Designing an antibody Fv against a ubiquitin-like domain

The surface covered by this antibody had two parts: a patch on the folded domain, where helix and strand present hydrophobic side chains among charged ones, and the C-terminal tail, which ends in two glycines and a phenylalanine. The target was a ubiquitin-like domain-containing protein from Stramenopiles.

Target sequence: MQNHSQLRSTMSDETPNDAANAGGEKKAEAITIRVKDQSGEETFFKVKPNTKMEKIFSAYAQRKGVPVSALRFLLDGTRISGDQTPKMLELEDQDQIDCALEQVGGF

Starting Fv: VH: QVQLQQWGAGLLKPSETLSLTCAVYGGSFSFVILSWIRQPPGKGLEWIGEILGGRERHYNPSLKSRVTMSVDTSKNQFSLKVSSVTAADTAVYFCARISLLLNPTAVWGKGTTVTVSS VL: QSVLTQPPSASGTPGQRVSISCSGSSSNIGLKNVWWYQQLPGTAPKLLIFNDNQRPSGVPDRFSGSKSGTSASLAISGLRSEDEADYYCAAWDASINAGVFGTGTKVTVL

Every structure and every judgement of binding here came from computation, with no experiment behind it. Antibody residues carry H: or L: for the heavy or light chain, and target residues have no prefix. Numbering runs sequentially along each chain, not by an antibody scheme.

In the starting model, H:F31 lay against K64, V66, L71 and L101, with CDR-H3 alongside, while CDR-H2 reached Q38 and R72. The tail ran between the variable domains, placing F107 among H:I33, H:W47, H:I98, L:A90 and L:F101. Each design was made from the current lead, initially this Fv, and compared with it.

The replacement H:L101K, in CDR-H3, ranked higher. The leucine had only grazed the stretch from K64 to P67, whereas the lysine formed a hydrogen bond to the backbone of K64. A flexible donor probably made better use of a position that offered leucine little to bury. This design became the current lead.

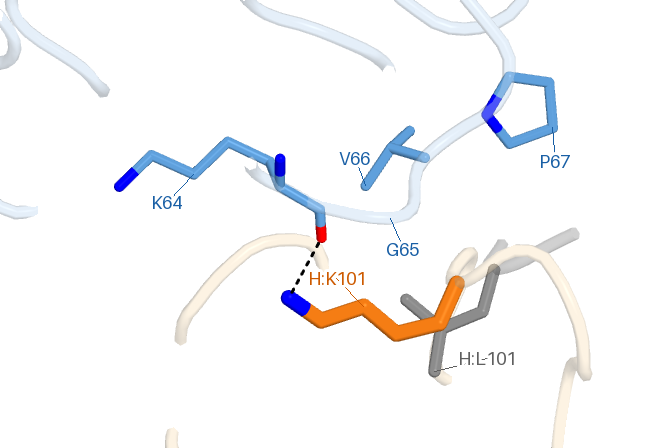
H:L101K, with the old side chain gray, the new one orange, and target residues K64, G65, V66 and P67 blue. These views use one predicted model apiece and draw its polar contacts as dashes; the description keeps to bonds found in a majority of the models.

Next door, H:L100V left the ranking about level and was not kept. Valine rested against target L101 just as leucine had, suggesting that either aliphatic side chain could supply this contact.

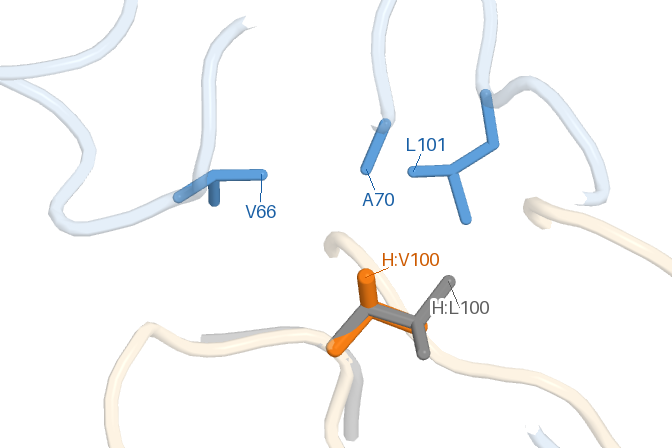
H:L100V beside target V66, A70 and L101.

Combining H:L102S in CDR-H3 with L:K32S in CDR-L1 gave a design that ranked far lower. The leucine had covered G65, V66 and P67 and paired its backbone with G65, while the lysine had lain along V104 and hydrogen-bonded to the Q103 backbone. Serine may have been too short for either job, but the variant could not be placed reliably on the target, so that remained a guess.

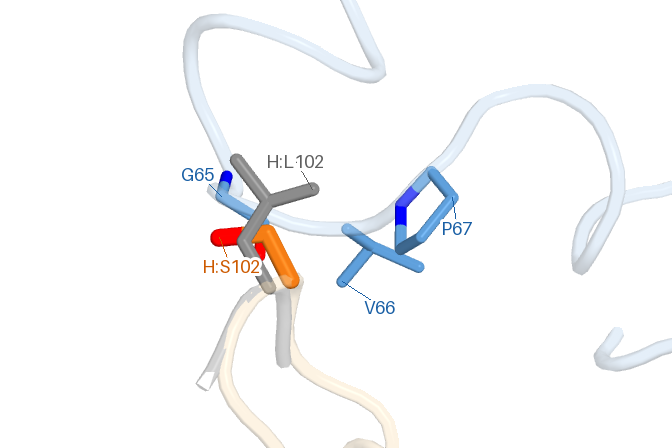
H:L102S, overlaid on the earlier design's pose, with target G65, V66 and P67.

With H:K101F and the CDR-L3 replacement L:W92L, the Fv ranked much lower. Phenylalanine traded the hydrogen bond to K64 for packing against G65 and V66. Leucine touched Q103 and V104 where tryptophan had touched Q103 and G105. Nearby, L:K32 let go of Q103 and V104, and L:N33 lost its backbone bond to V104. A loosened hold on the tail was a plausible cause, though neither replacement was tested alone.

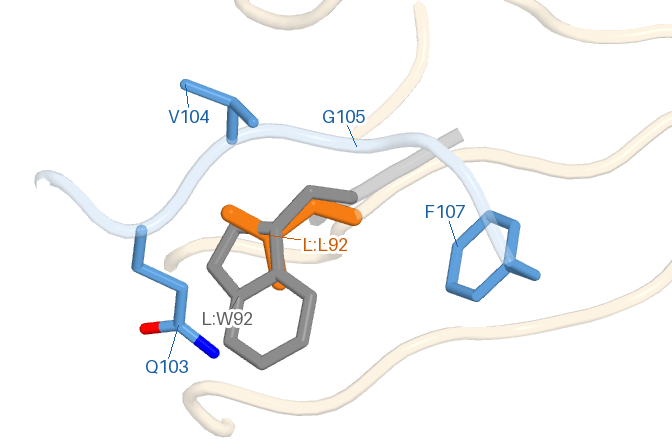
L:W92L with target Q103, V104, G105 and F107.

The design carrying L:N33H in CDR-L1 and L:G99F in CDR-L3 ranked far lower. The asparagine had paired backbone to backbone with V104, and the glycine had just brushed F107. No dependable model of the complex emerged. A phenyl ring might have crowded the end of the tail, or histidine might have disturbed the pairing.

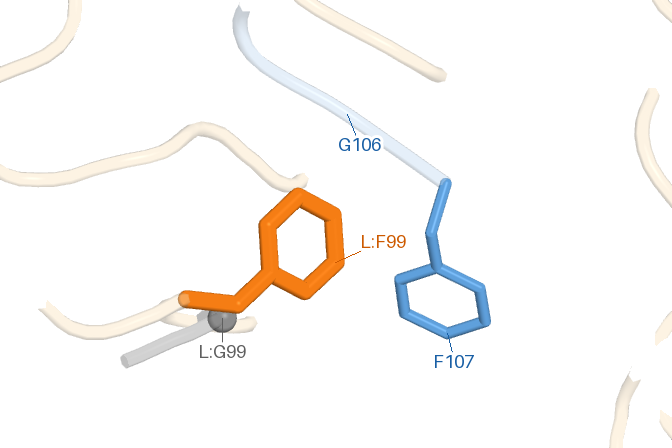
L:G99F next to target G106 and F107.

L:N33Q together with L:A91L, in CDR-L3, also ranked far lower. Glutamine kept the amide chemistry, yet the backbone bond to V104 disappeared, as did the packing of L:K32 on that residue. Alanine had skimmed G105 and F107, and the larger leucine merely skimmed F107, so the added bulk apparently did nothing to offset those losses.

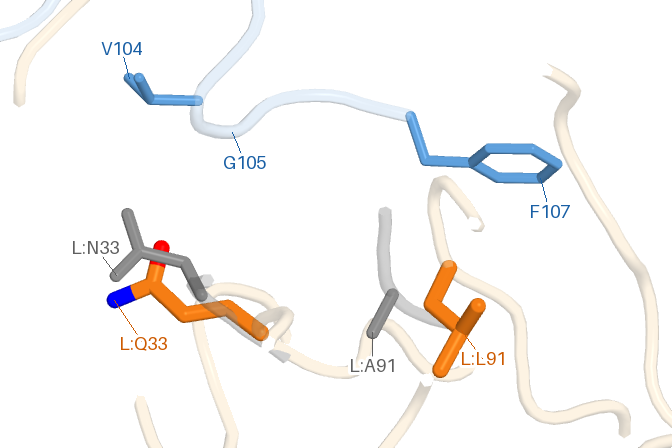
L:N33Q and L:A91L with target V104, G105 and F107.

Two CDR-H3 replacements, H:L100Y and H:N103P, together ranked higher. Where leucine had leaned on target L101, tyrosine spanned A70, L101 and V104 and hydrogen-bonded to the backbone of G106, bridging the folded domain and the tail. Neither residue at H:103 made lasting contact with the target, although proline could have helped by stiffening the loop. The gain came even though H:K101 lost its bond to K64 and H:L102 its packing on V66. Both replacements joined H:L101K in the current lead.

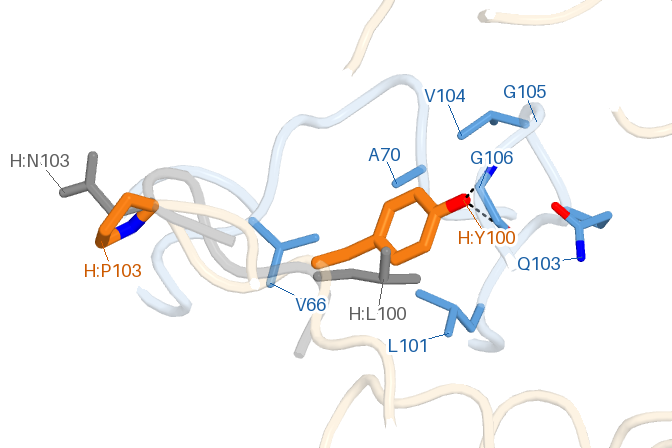
H:L100Y and H:N103P with target residues including A70, L101, V104 and G106.

When H:E50L in CDR-H2 was paired with H:L102T, the result ranked much lower. Glutamate had hydrogen-bonded to Q103, which a leucine side chain cannot do, and the leucine made only glancing contact with V104 and F107. Threonine preserved the backbone bond to G65 but gave up packing on P67. L:Y37 also lost its bond to the F107 backbone, and a new one from H:Y100 to the G105 backbone evidently did not compensate.

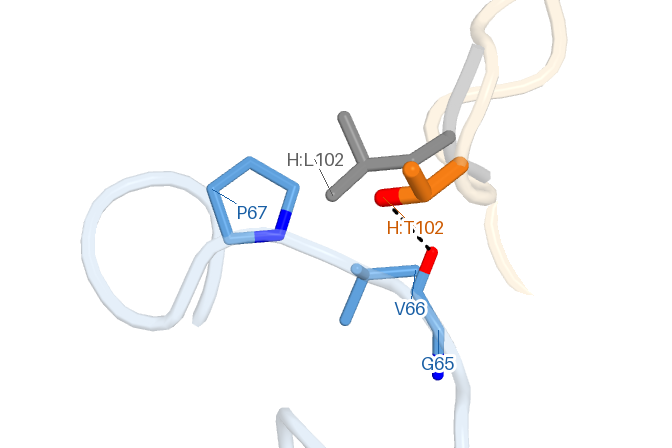
H:L102T alongside target G65, V66 and P67.

H:I98L in CDR-H3, combined with L:W92L, ranked far lower. Both original residues had lined the path of the tail, isoleucine against F107 and tryptophan against Q103 and G105. The variant's position was too uncertain to read new contacts. Both designs containing L:W92L had now fallen, which hinted at a need for the broad indole without isolating it.

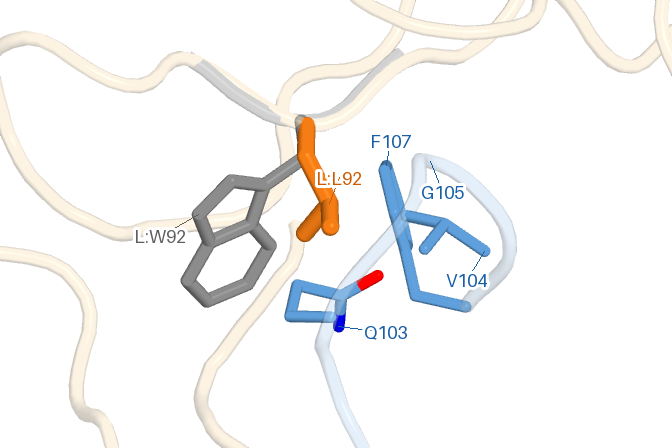
L:W92L, superimposed on the earlier design's pose, with target Q103, V104, G105 and F107.

A design joining H:L52Y in CDR-H2 to H:I98L likewise ranked far lower. H:L52 had followed L101, E102 and Q103 at the base of the tail, but tyrosine retained only L101. Leucine at H:98 still met F107 and added G106. The visible loss was therefore at H:52, where a rigid ring may have fitted poorly, though a cost from the altered branching at H:98 could not be excluded.

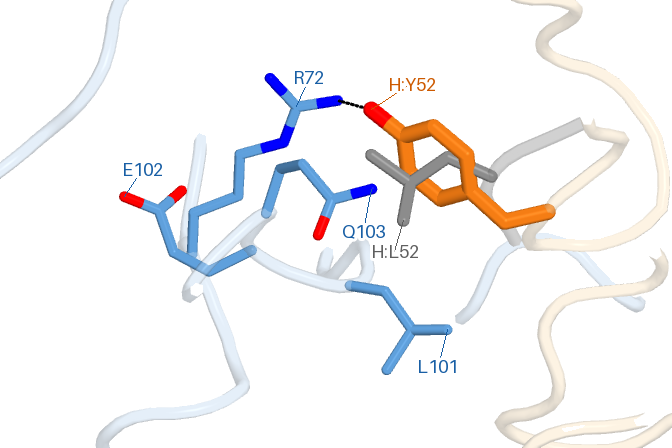
H:L52Y with target R72, L101, E102 and Q103.

The CDR-H2 replacement H:R55G, made with the reversion H:K101L, ranked much lower. Arginine had lain against Q38 and hydrogen-bonded to its backbone, and glycine did neither. H:G53 picked up a backbone bond to Q38, while packing on Q103 passed from H:L52 to H:E50. Lysine and leucine at H:101 both only grazed K64, G65 and V66, so the missing arginine seemed the likelier cause.

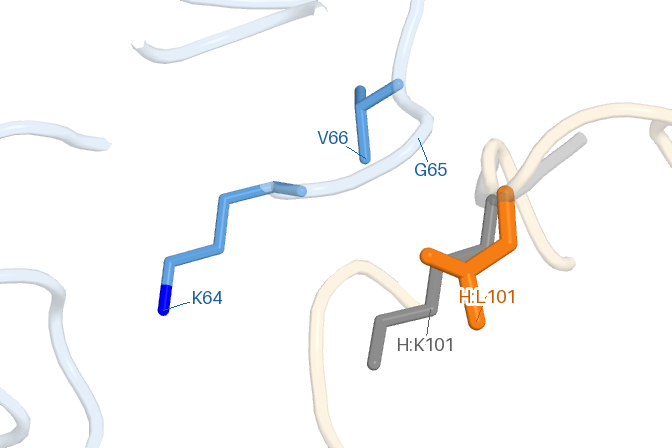
H:K101L near target K64, G65 and V66.

On its own, L:N33T ranked far lower. The backbone bond to V104 vanished, and threonine kept no consistent contact with the target. The effects reached the heavy chain, where H:E50 lost its bond to Q103 and H:Y100 lost both A70 and its bond to G106, although L:W35 gained packing on F107. A main-chain bond can still depend on the side chain: asparagine probably supported a local loop shape that neither the branched threonine nor the longer glutamine reproduced.

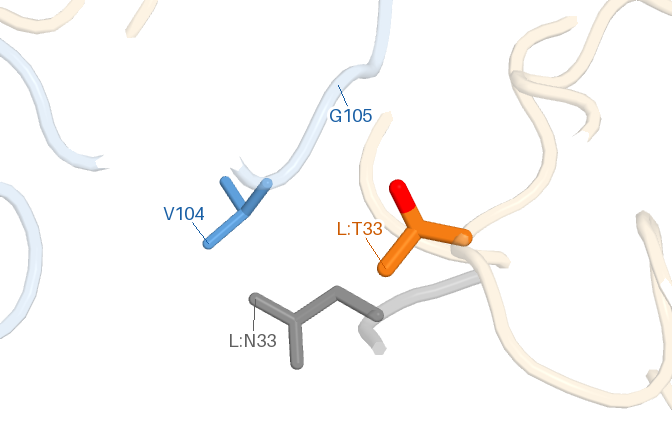
L:N33T beside target V104 and G105.

Introducing H:G53R in CDR-H2 and L:V100I in CDR-L3 made the design rank far lower. The glycine had lightly touched Q38 and L101, and the valine F107. Both replacements added volume where there may have been little room, but without a trustworthy arrangement of the complex, the contacts did not explain the drop.

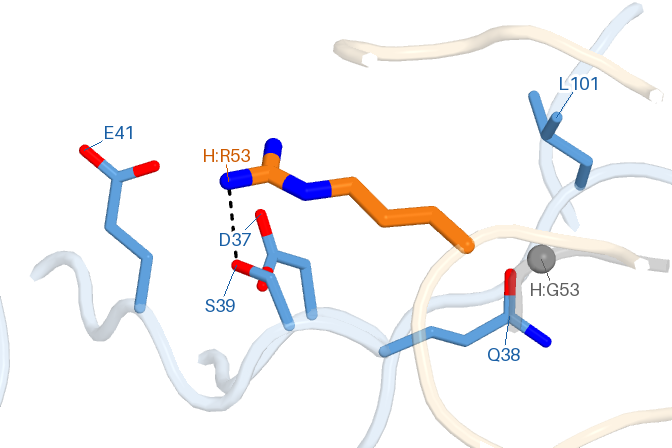
H:G53R with target D37, Q38, S39, E41 and L101.

The pair H:E56Y, in CDR-H2, and L:N33R ranked much lower. Tyrosine removed the negative charge that had formed a salt bridge with R72, and arginine displaced the asparagine that paired with V104. Either change could have been costly, and the prediction settled on no clear binding mode from which to tell them apart.

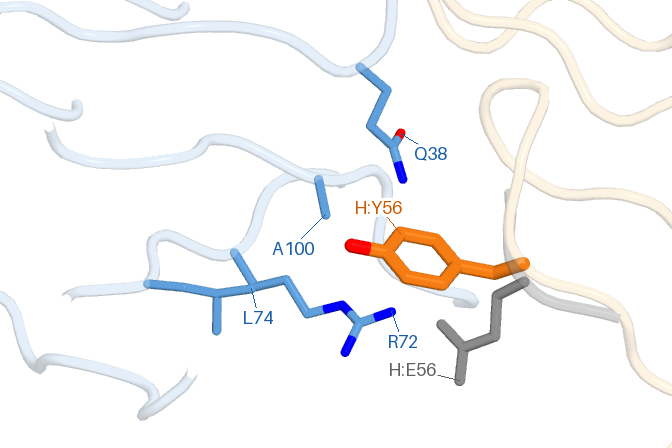
H:E56Y, placed on the earlier design's pose, with target Q38, R72, L74 and A100.

With the aromatic replacements H:L102F and L:K32W, the design ranked far lower. Leucine had supplied packing on P67 and the backbone bond to G65, while lysine had engaged Q103 and V104. The new contacts could not be modelled with confidence. Since both shrinking and enlarging this pair had fared badly, at least one of the two positions probably needed a particular shape or chemistry.

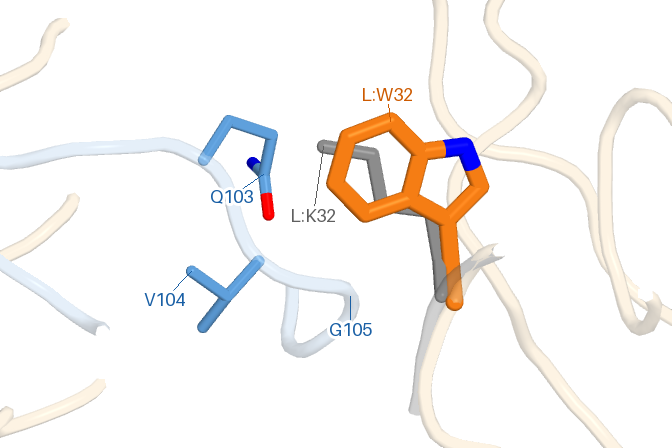
L:K32W, overlaid on the earlier design's pose, with target Q103, V104 and G105.

H:F31W in CDR-H1, accompanied by H:P104L in CDR-H3, ranked higher. Phenylalanine had sat against Y60, K64, V66, L71 and L101. Tryptophan gave up L101, kept the rest and extended to the strand residues D37 and C99, so its larger ring plausibly filled the space between helix and sheet more fully. Neither proline nor leucine at H:104 steadily touched the target, but an effect through loop shape remained possible. H:Y100 meanwhile gained packing on P67 and lost its bond to G106. The current lead took on both replacements.

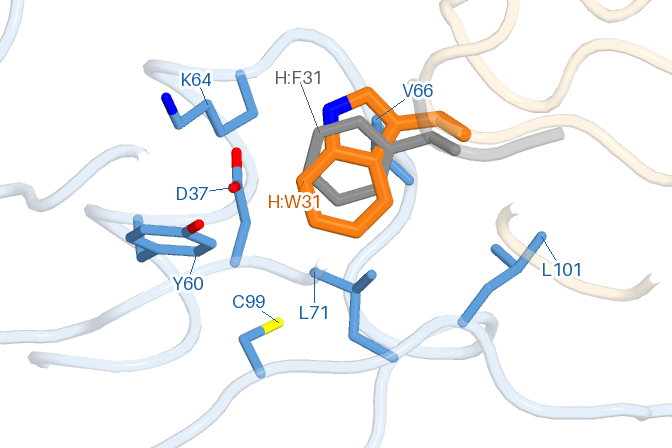
H:F31W among target D37, Y60, K64, V66, L71, C99 and L101.

The single replacement H:Y100I ranked lower. Tyrosine had stretched across P67, A70, L101 and V104, whereas isoleucine reached only V66 and L101, and H:L102 stopped packing on G65. Because the bond to G106 was already absent from the current lead, the advantage of tyrosine most likely lay in the reach of its ring, which leucine and valine had also lacked.

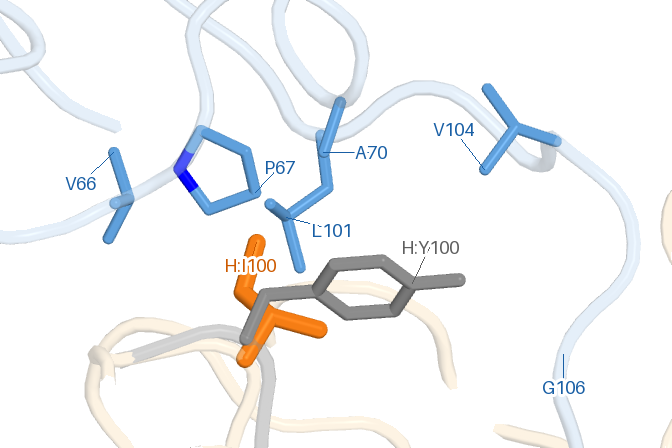
H:Y100I with target V66, P67, A70, L101, V104 and G106.

A design with H:S35I in CDR-H1 and L:K32H ranked far lower. Isoleucine pressed against F107, which serine had scarcely reached, but histidine only brushed the tail, losing lysine's bond to the Q103 backbone and its packing on V104. L:Y37 exchanged its hydrogen bond to F107 for packing, and L:W35 gained G105, while H:L52 lost E102 and H:Y100 lost P67. Extra packing near the tip of the tail apparently could not make up for these losses.

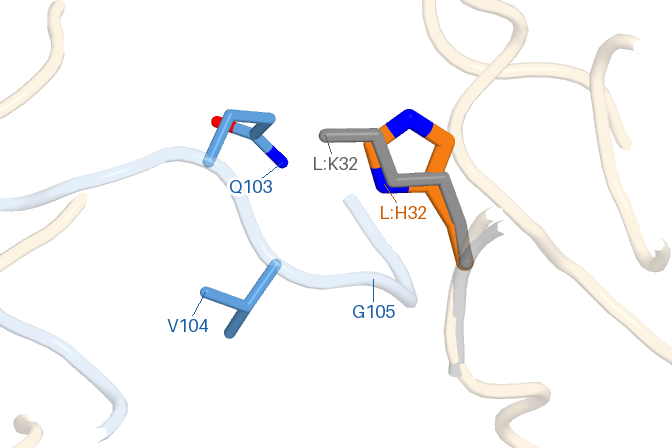
L:K32H beside target Q103, V104 and G105.

The best design overall carried H:F31W, H:L100Y, H:L101K, H:N103P and H:P104L, with the light chain unchanged. It ranked far higher than the starting Fv, and its interface was predicted with confidence.

Final Fv: VH: QVQLQQWGAGLLKPSETLSLTCAVYGGSFSWVILSWIRQPPGKGLEWIGEILGGRERHYNPSLKSRVTMSVDTSKNQFSLKVSSVTAADTAVYFCARISYKLPLTAVWGKGTTVTVSS VL: QSVLTQPPSASGTPGQRVSISCSGSSSNIGLKNVWWYQQLPGTAPKLLIFNDNQRPSGVPDRFSGSKSGTSASLAISGLRSEDEADYYCAAWDASINAGVFGTGTKVTVL

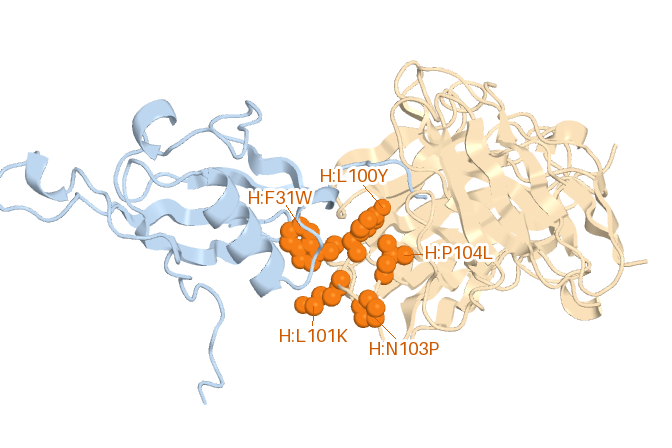
The whole final complex, with the target pale blue, the binder pale orange and side chains that differ from the start as orange spheres.

On the folded part of this target, the predictions favored large aromatic side chains at two positions: tryptophan at H:31, against Y60, V66, L71 and C99, and tyrosine at H:100, reaching from P67 and A70 to V104. Only the tyrosine was supported by a single replacement, and each arrived with a CDR-H3 change that made no steady target contact. Lysine was preferred to leucine at H:101, although its hydrogen bond did not persist. The higher-ranking designs also retained leucines at H:52 and H:102, arginine at H:55 for Q38, and glutamate at H:56 opposite R72.

Along the tail, the predictions favored preserving the existing fit: H:E50 and L:K32 hydrogen-bonded to Q103, L:N33 paired with V104, L:W92 against Q103 and G105, and L:Y37 holding the backbone of F107, whose ring lay among H:W47, H:I98, L:A90 and L:F101. The evidence was clearest for asparagine at L:33, since the other positions were changed only in pairs or not at all. The changes to avoid, by these predictions, were a smaller aliphatic residue at H:100, added bulk around F107, and replacements that sacrificed the light chain's hydrogen bonds to the backbone of the tail.